# Designing a minibinder against a Bacteroidota acid protease

The target is an acid protease from Bacteroidota.

Target sequence: MNTRKVRIKITLTHHLSCQARINGVKANLLIDTGASNSCIALSQKNYFGIREKGNPFEAAGAGEDKMKAILAHRCNLILGRHLIGQQSFVLLDMQYINATLVKEGGKTIDGILGNDFLRKQRVIIDYREKKMIF

Starting binder sequence: SSRRFRRLMRRYRRVARRLKRLQKRLKSNSSKDSKRIRRILYRALRLLIRVLVKAAMVYINDNNDDD

Modelled complex:
């Protein structure tokens, strides 16, 4: 069995993060076992060279926080130094999330690594060694 | 359905308002309560993220049959 270990950090806001590459470009991903699907910030679509799949829609009645979400064509994912390969993401407007993180002294995130990946890969989160193992 | 999506967006907005209130309390709060308020705020932010992702998937699944 080839076990992969990827360094994670516990951020100032008590979230987990890891260093990744999306289509070869460095990315900061928040790790969340409670998020159903993996996402990339919509504002970073062109930066990561991501193609939209289907039609976007802005959520009605979202007030000052627009919500726009669309499927992306699969992206090439590297976690730490490990090639994962093709991964599905949702492009999602994260402007309010990132504004909140910054106000609390944290870094912006480029995306979320969600339960679609974490459950499928049977990831173990090791808080002692600060690693994802899968 | 659009009803399920609208329900999730109402929840998202409710959590966002709670986050704003918690942030205001941190600005005016003494140091003895700040750790507790931050802990509550960080949990609310995690909830906000999860609700937003769920709402996005409900919306996408309801409207993205042409792929």
């Amino acid at each position: 069995m080839n076990t992969r270990k990827v360094r994670i950090k516990i951020t100032l806001t008590h979230h987990l993060s890891c260093q990744a590459r999306i289509n070869g470009v460095k990315a900061n991903l928040l790790i969340d076992t409670g998020a159903s699907n993996s996402c990339i910030a919509l504002s970073q679509k062109n930066y990561f060279g991501i193609r939209e799949k289907g039609n976007p829609f802005e959520a009605a009645g979202a007030g000052e926080d627009k919500m726009k979400a669309i499927l992306a064509h699969r992206c090439n994912l590297i976690l730490g130094r490990h090639l994962i390969g093709q991964q599905s993401f949702v492009l999602l407007d994260m402007q309010y999330i990132n504004a909140t993180l910054v106000k609390e002294g944290g870094k912006t995130i480029d995306g979320i690594l969600g339960n679609d990946f974490l459950r499928k890969q049977r990831v173990i989160i090791d808080y002692r060694e600060k690693k994802m193992i899968f | 359905s659009s009803r399920r999506f609208r329900r999730l967006m109402r929840r998202y907005r409710r959590v966002a308002r709670r986050l704003k209130r918690l942030q205001k309390r941190l600005k005016s709060n003494s140091s003895k309560d700040s750790k507790r308020i931050r802990r509550i705020l960080y949990r609310a932010l995690r909830l906000l993220i999860r609700v937003l992702v769920k709402a996005a998937m409900v919306y996408i699944n309801d409207n993205n049959d042409d792929d």

All structures and binding effects described here are computed, not measured.

## Helix 2 and its neighbors

Design 1 makes K32->G, V53->I, N64->D and D67->N in the starting binder, the first parent. V53 rests against target N37 and C39, N64 grazes target L71, and the others have no lasting contact. Predicted binding is reduced. I53 additionally reaches target I112, but binder A16 leaves target Y96 and binder L45 leaves target H15. The contacts do not reveal which mutation is responsible.

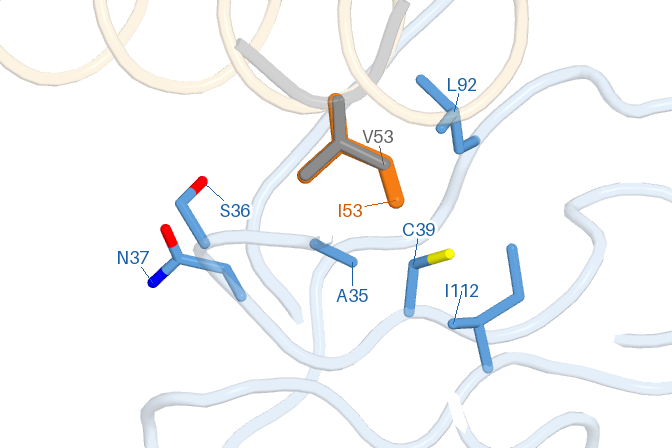
V53->I beside target N37, C39 and I112, with the old side chain gray, the new one orange and target residues blue. Each close-up shows one of several predicted models, with close polar atoms joined by dashes; the description keeps to bonds found in a majority of the models.

Design 2 combines R13->I, Y42->E, L48->I and V53->I. In the parent, R13 skims target residues 60–62, Y42 lies against target T13, H14 and E104, and L48 meets target Y96. The predicted effect is strongly negative. The binder shifts, E42 hydrogen-bonds to target H15, and I48 only brushes target M67. Branching near the backbone may make isoleucine a poor substitute for L48.

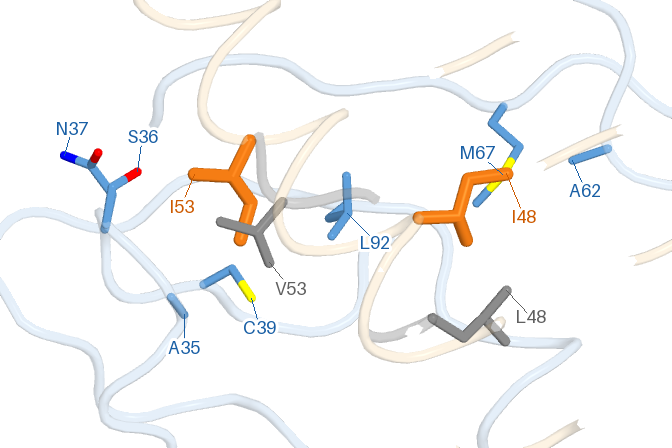
V53->I and L48->I near target N37, C39, M67 and L92.

Design 3 carries F5->H, I49->L, R50->E and Y59->D. On the target, F5 touches A59 and M67, I49 touches I97, R50 forms a salt bridge with D32, and Y59 touches F57. Predicted binding is much weaker. L49 and D59 keep their partners, but H5 loses most of its contact and E50 abandons target D32. Repulsion between the two carboxylates is a plausible contributor.

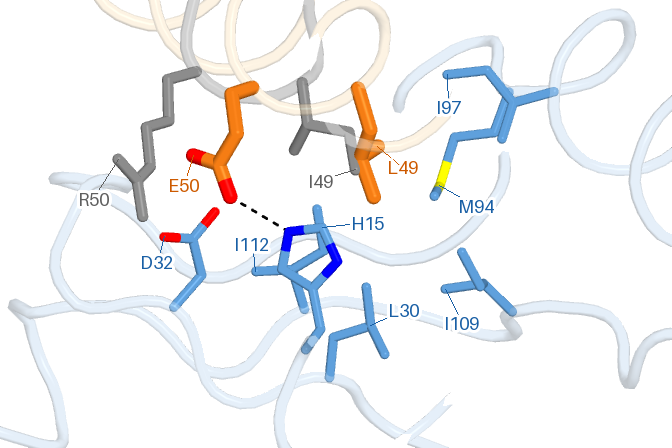
I49->L and R50->E near target H15, D32 and I97.

Design 4 introduces Y12->G, R13->I, A16->I and A56->L. A16 contacts target Y96, including a backbone hydrogen bond, while Y12, R13 and A56 touch the target lightly, A56 at M67, A69 and L92. The calculation strongly disfavors this set. L56 meets target F57, A69 and V90, but I16 loosens from target Y96 and binder F5 leaves target M67. Leucine may crowd position 56, and glycine may destabilize helix 1.

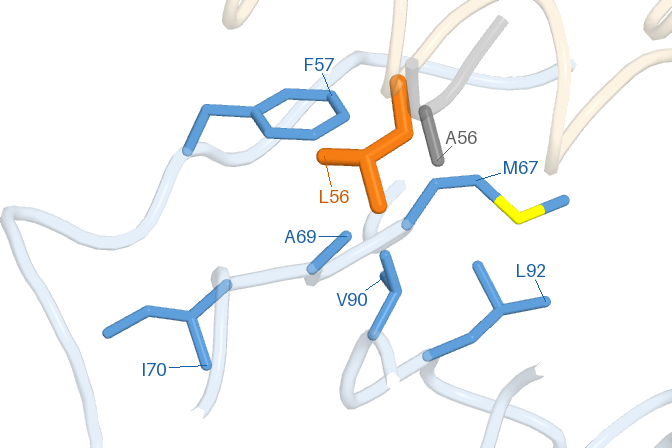
A56->L among target F57, A69, V90 and L92.

## Helix 1 and target Y96

Design 5 tests R13->Y, K20->N, R25->Q and V53->I. K20 pairs with target E64 and leans on target Y96, whereas R25 has no stable partner. Predicted binding is essentially unchanged, so the parent stays. N20 hydrogen-bonds to target Y96, Y13 grazes target D65, and I53 again reaches target I112. The salt bridge at binder position 20 appears dispensable.

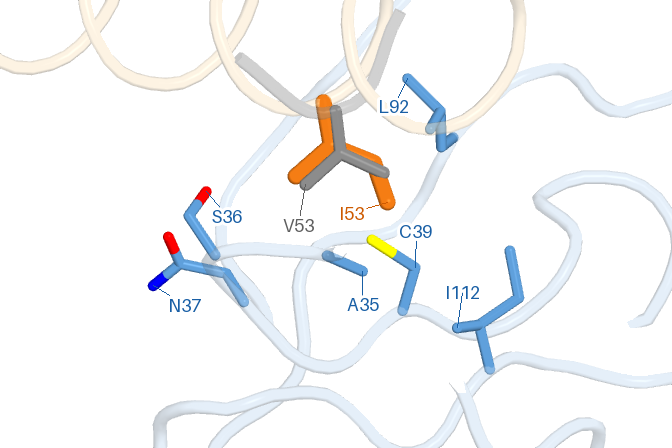
V53->I near target N37, C39, L92 and I112.

Design 6 groups R13->Y, A16->V, L19->I and A56->G. A16 sits against target Y96, L19 brushes that ring, and R13 and A56 make only glancing contacts. Predicted binding is improved, and this design becomes the parent with all four mutations. Y13 lies against target D65, V16 retains target Y96, and binder L45 and I49 gain target I97 and I112, respectively. Glycine at 56 may let helix 2 settle closer, although no mutation is tested alone.

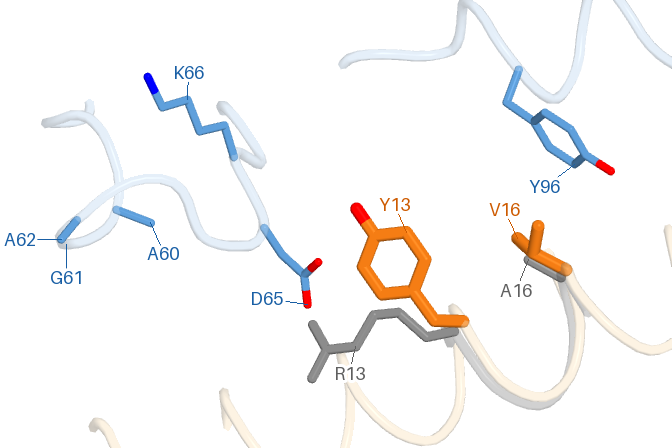
R13->Y and A16->V near target A62, D65 and Y96.

## The length of helix 2

Design 7 makes L26->F, R50->H, G56->S and Y59->A. R50 bridges to target D32 and Y59 contacts target F57, while L26 and G56 scarcely meet the target. The combination is predicted to be very harmful. S56 touches target L92, but F26, H50 and A59 hold no lasting contacts. Histidine is shorter than arginine and mostly neutral, and alanine lacks a ring, so both probably fall short of the former partners.

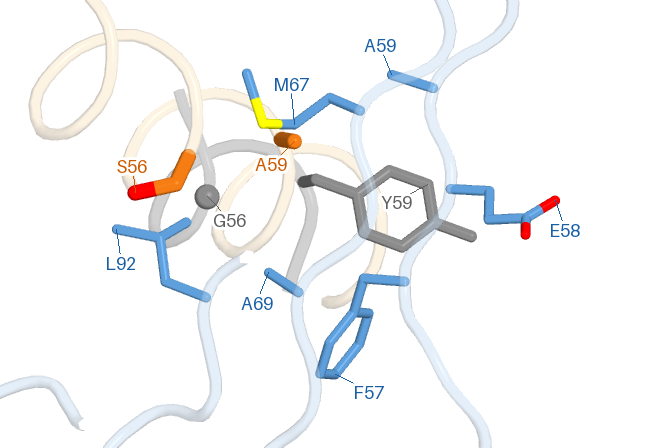
Y59->A and G56->S near target F57, A69 and L92.

Design 8 combines Y13->T, R38->Y, L45->F and M57->Y. On the target, Y13 meets D65, R38 skims E104, L45 nestles among H15, I97, T100 and L101, and M57 touches N37 and V90. Predicted binding is greatly reduced. Y38 gains target T100 and E104, but the binder shifts, F45 retains only target I97, and Y57 moves to target L71. The rigid rings may not fit where aliphatic chains did.

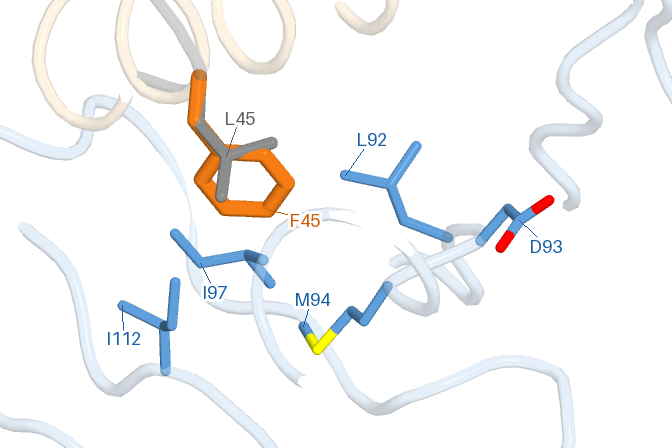
L45->F near target M94, I97 and I112, with the parent superimposed on the new pose.

Design 9 introduces F5->W, L45->W, R50->I and V53->A. F5 contacts target M67, L45 and R50 occupy the sites just described, and V53 touches target N37, C39 and L92. The predicted effect is strongly negative. No reliable placement emerges, so new contacts cannot be assigned. Extra bulk at 45, lost charge at 50 and a cavity at 53 are all possible causes.

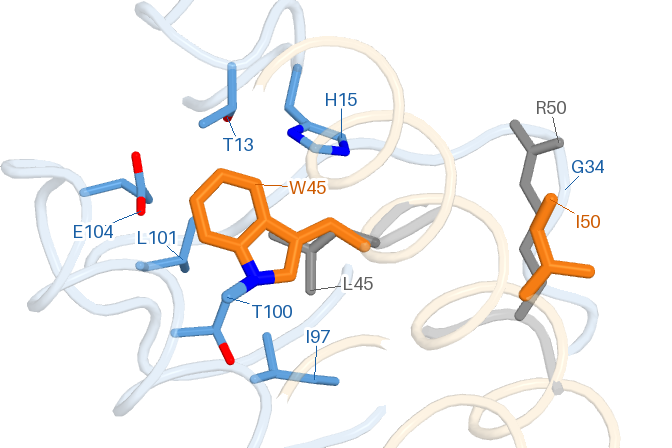
L45->W and R50->I near target H15, G34, I97 and L101.

Design 10 carries F5->L, L45->I, G56->D and M57->L, at positions facing target M67, I97, L92 and V90, respectively. Predicted binding is weaker. In a shifted pose, I45 touches target T13 and T100 but loses I97 and L101, and L57 turns to target S36. D56 presses against target V90 and L92, where burying a charge is probably costly.

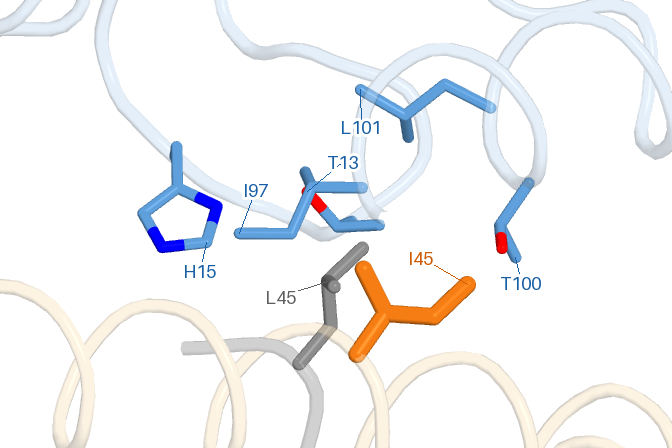
L45->I near target T13, I97, T100 and L101.

Design 11 tests L26->N, R38->L, Y42->V and L48->M. L26 and R38 graze target E104, Y42 spans target T13, H14 and E104, and L48 meets target Y96. This set is strongly disfavored by the calculation. The binder adopts a different pose, with L38 against target T100 and L101, V42 making only faint contacts, and M48 against target M67 and L92. These contacts probably reflect displacement more than a better local fit.

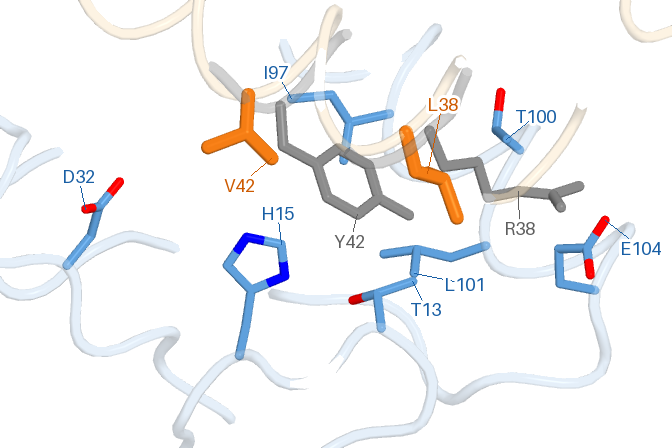
Y42->V and R38->L near target T13, H15, T100 and L101, with the parent superimposed on the new pose.

Design 12 makes L41->V, Y42->F, L45->F and L52->A. L41 touches target E104, L52 touches target M67 and L92, and Y42 and L45 both adjoin the target's T13–H15 stretch. The mutations are together predicted to be harmful. V41 and F42 preserve their contacts, F45 exchanges target H15 for L30, and A52 hardly reaches its neighbors. Lost hydrophobic packing at 52 and altered shape at 45 are the likelier causes.

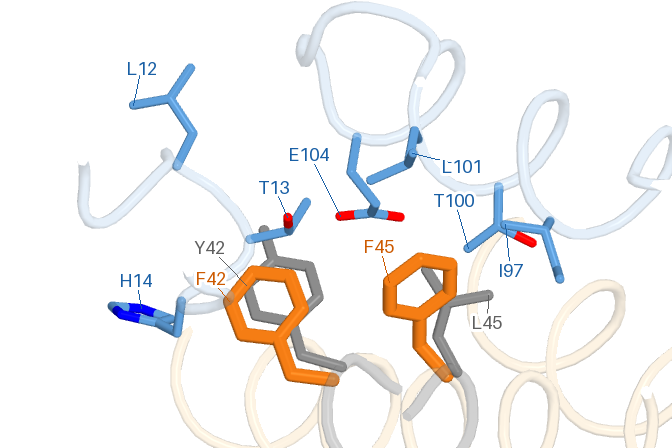
L45->F and Y42->F near target T13, H14, I97 and E104.

## Contacts across both helices

Design 13 combines M9->R, K20->D, S28->T and V53->I. On the target, M9 touches M67, K20 touches Y96, and V53 touches N37, C39 and L92; S28 has no lasting contact. Predicted binding is stronger, and this design becomes the parent with all four mutations. R9 keeps target M67, I53 adds target I112, and D20 hydrogen-bonds to target Y96, which binder V16 and I19 also engage more fully. Closer contact around that tyrosine may explain the gain, since I53 has also appeared in designs that do not improve.

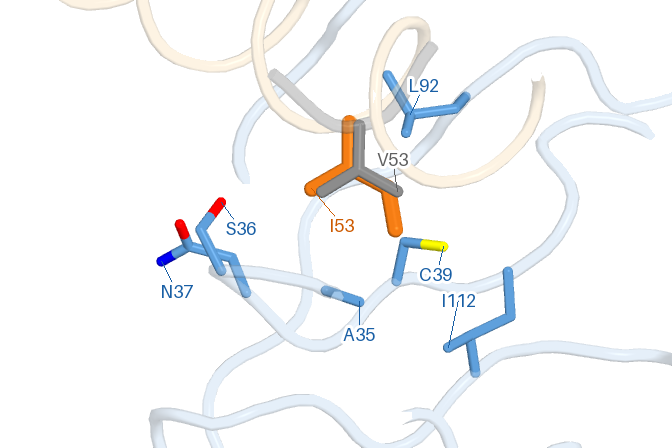
V53->I among target N37, C39, L92 and I112.

Design 14 introduces Y13->R, V15->L, Q23->L and N63->V. Q23 contacts target K103 and hydrogen-bonds to target E104, while the others touch little or nothing. The set is predicted to be harmless but offers no gain, so the parent stays. L23 lies against target E104, and the other new residues lack stable partners. The lost hydrogen bond seems to matter little, perhaps because water can replace it.

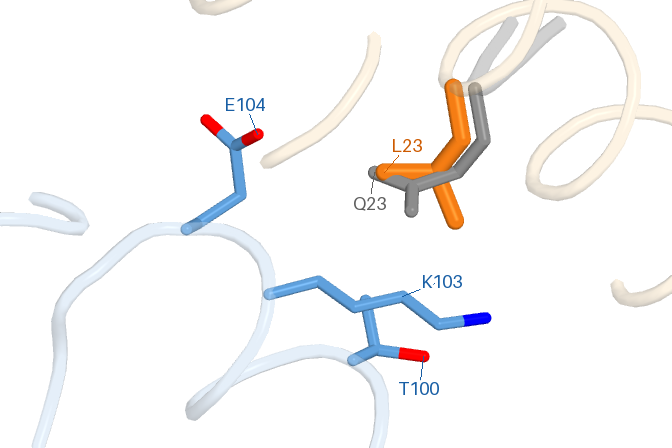
Q23->L near target T100, K103 and E104.

Design 15 carries Y13->R, V16->A, D20->E and I49->R. Y13 skims target K66 and M67, V16 and D20 engage target Y96, and I49 sits against target I97 and I112. Predicted binding is far weaker, and the binder cannot be placed with confidence. R49 is the leading suspect because it brings a long, charged chain to a hydrophobic site, although the mutations beside target Y96 may contribute.

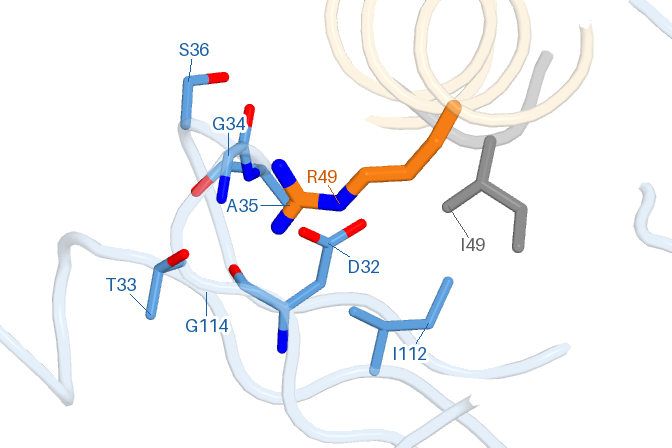
I49->R near target D32, G34 and I112, with the variant superimposed on the parent's pose.

Design 16 tests Y13->R, V16->I, Y42->E and Y59->H. V16 contacts target Y96, Y42 hydrogen-bonds to target E104, and Y59 contacts target F57 and A69. Predicted binding is about unchanged, and the parent is retained. I16 keeps target Y96, E42 moves to target L12, and H59 hydrogen-bonds to the backbone of target A69. Binder R50 also loses its salt bridge, so that bond is apparently not essential. Neither I16 nor E42 is likely to explain, alone, the losses in designs 4 and 2.

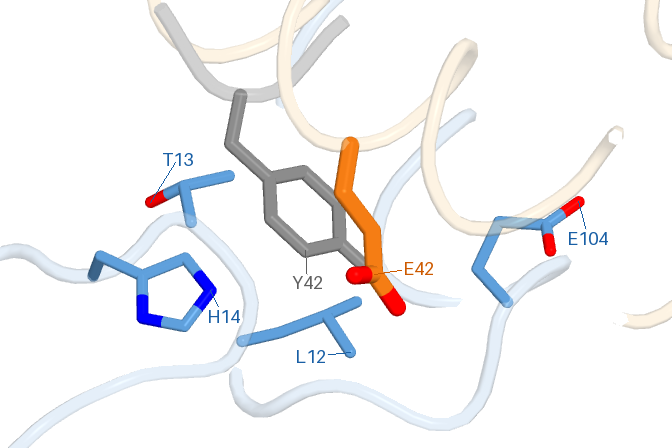
Y42->E near target L12, T13, H14 and E104.

## The interface as a whole

Design 13 is the best overall, with a confidently modelled interface and stronger predicted binding than the start. It carries M9->R, R13->Y, A16->V, L19->I, K20->D, S28->T, V53->I and A56->G.

Final binder sequence: SSRRFRRLRRRYYRVVRRIDRLQKRLKTNSSKDSKRIRRILYRALRLLIRVLIKAGMVYINDNNDDD

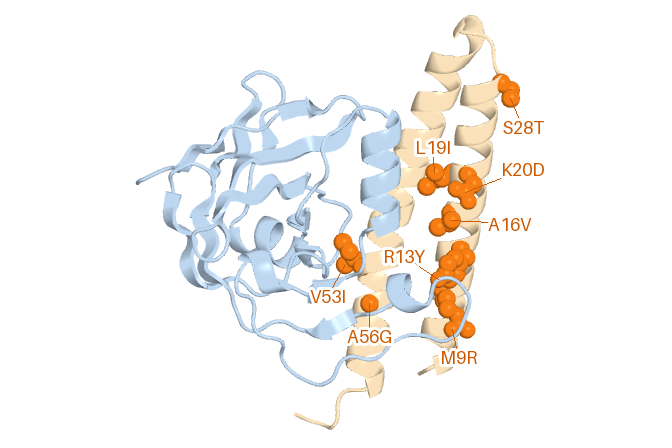
The final complex, with the target pale blue, the binder pale orange and side chains that differ from the start as orange spheres.

The predictions favor an aliphatic face on helix 2, although every inference comes from grouped mutations. Binder L45 fits against target I97, T100 and L101, L48 against target Y96, I49 against target I97 and I112, and L52 against target M67 and L92. Isoleucine or valine suits binder position 53 beside target C39, while M57 and I60 cover target V90. Arginine is preferred at 50, facing target D32, and glycine or alanine at 56.

On helix 1, the predictions favor F5 against target M67, with a modest hydrophobic residue at 16 and a hydrogen-bonding one at 20 beside target Y96. Binder positions 13, 23 and 42 allow more variety, and 59 accepts tyrosine or histidine. The calculation disfavors designs that put aromatic bulk at 45, charge at 49 or 56, alanine at 52, or a replacement for arginine at 50.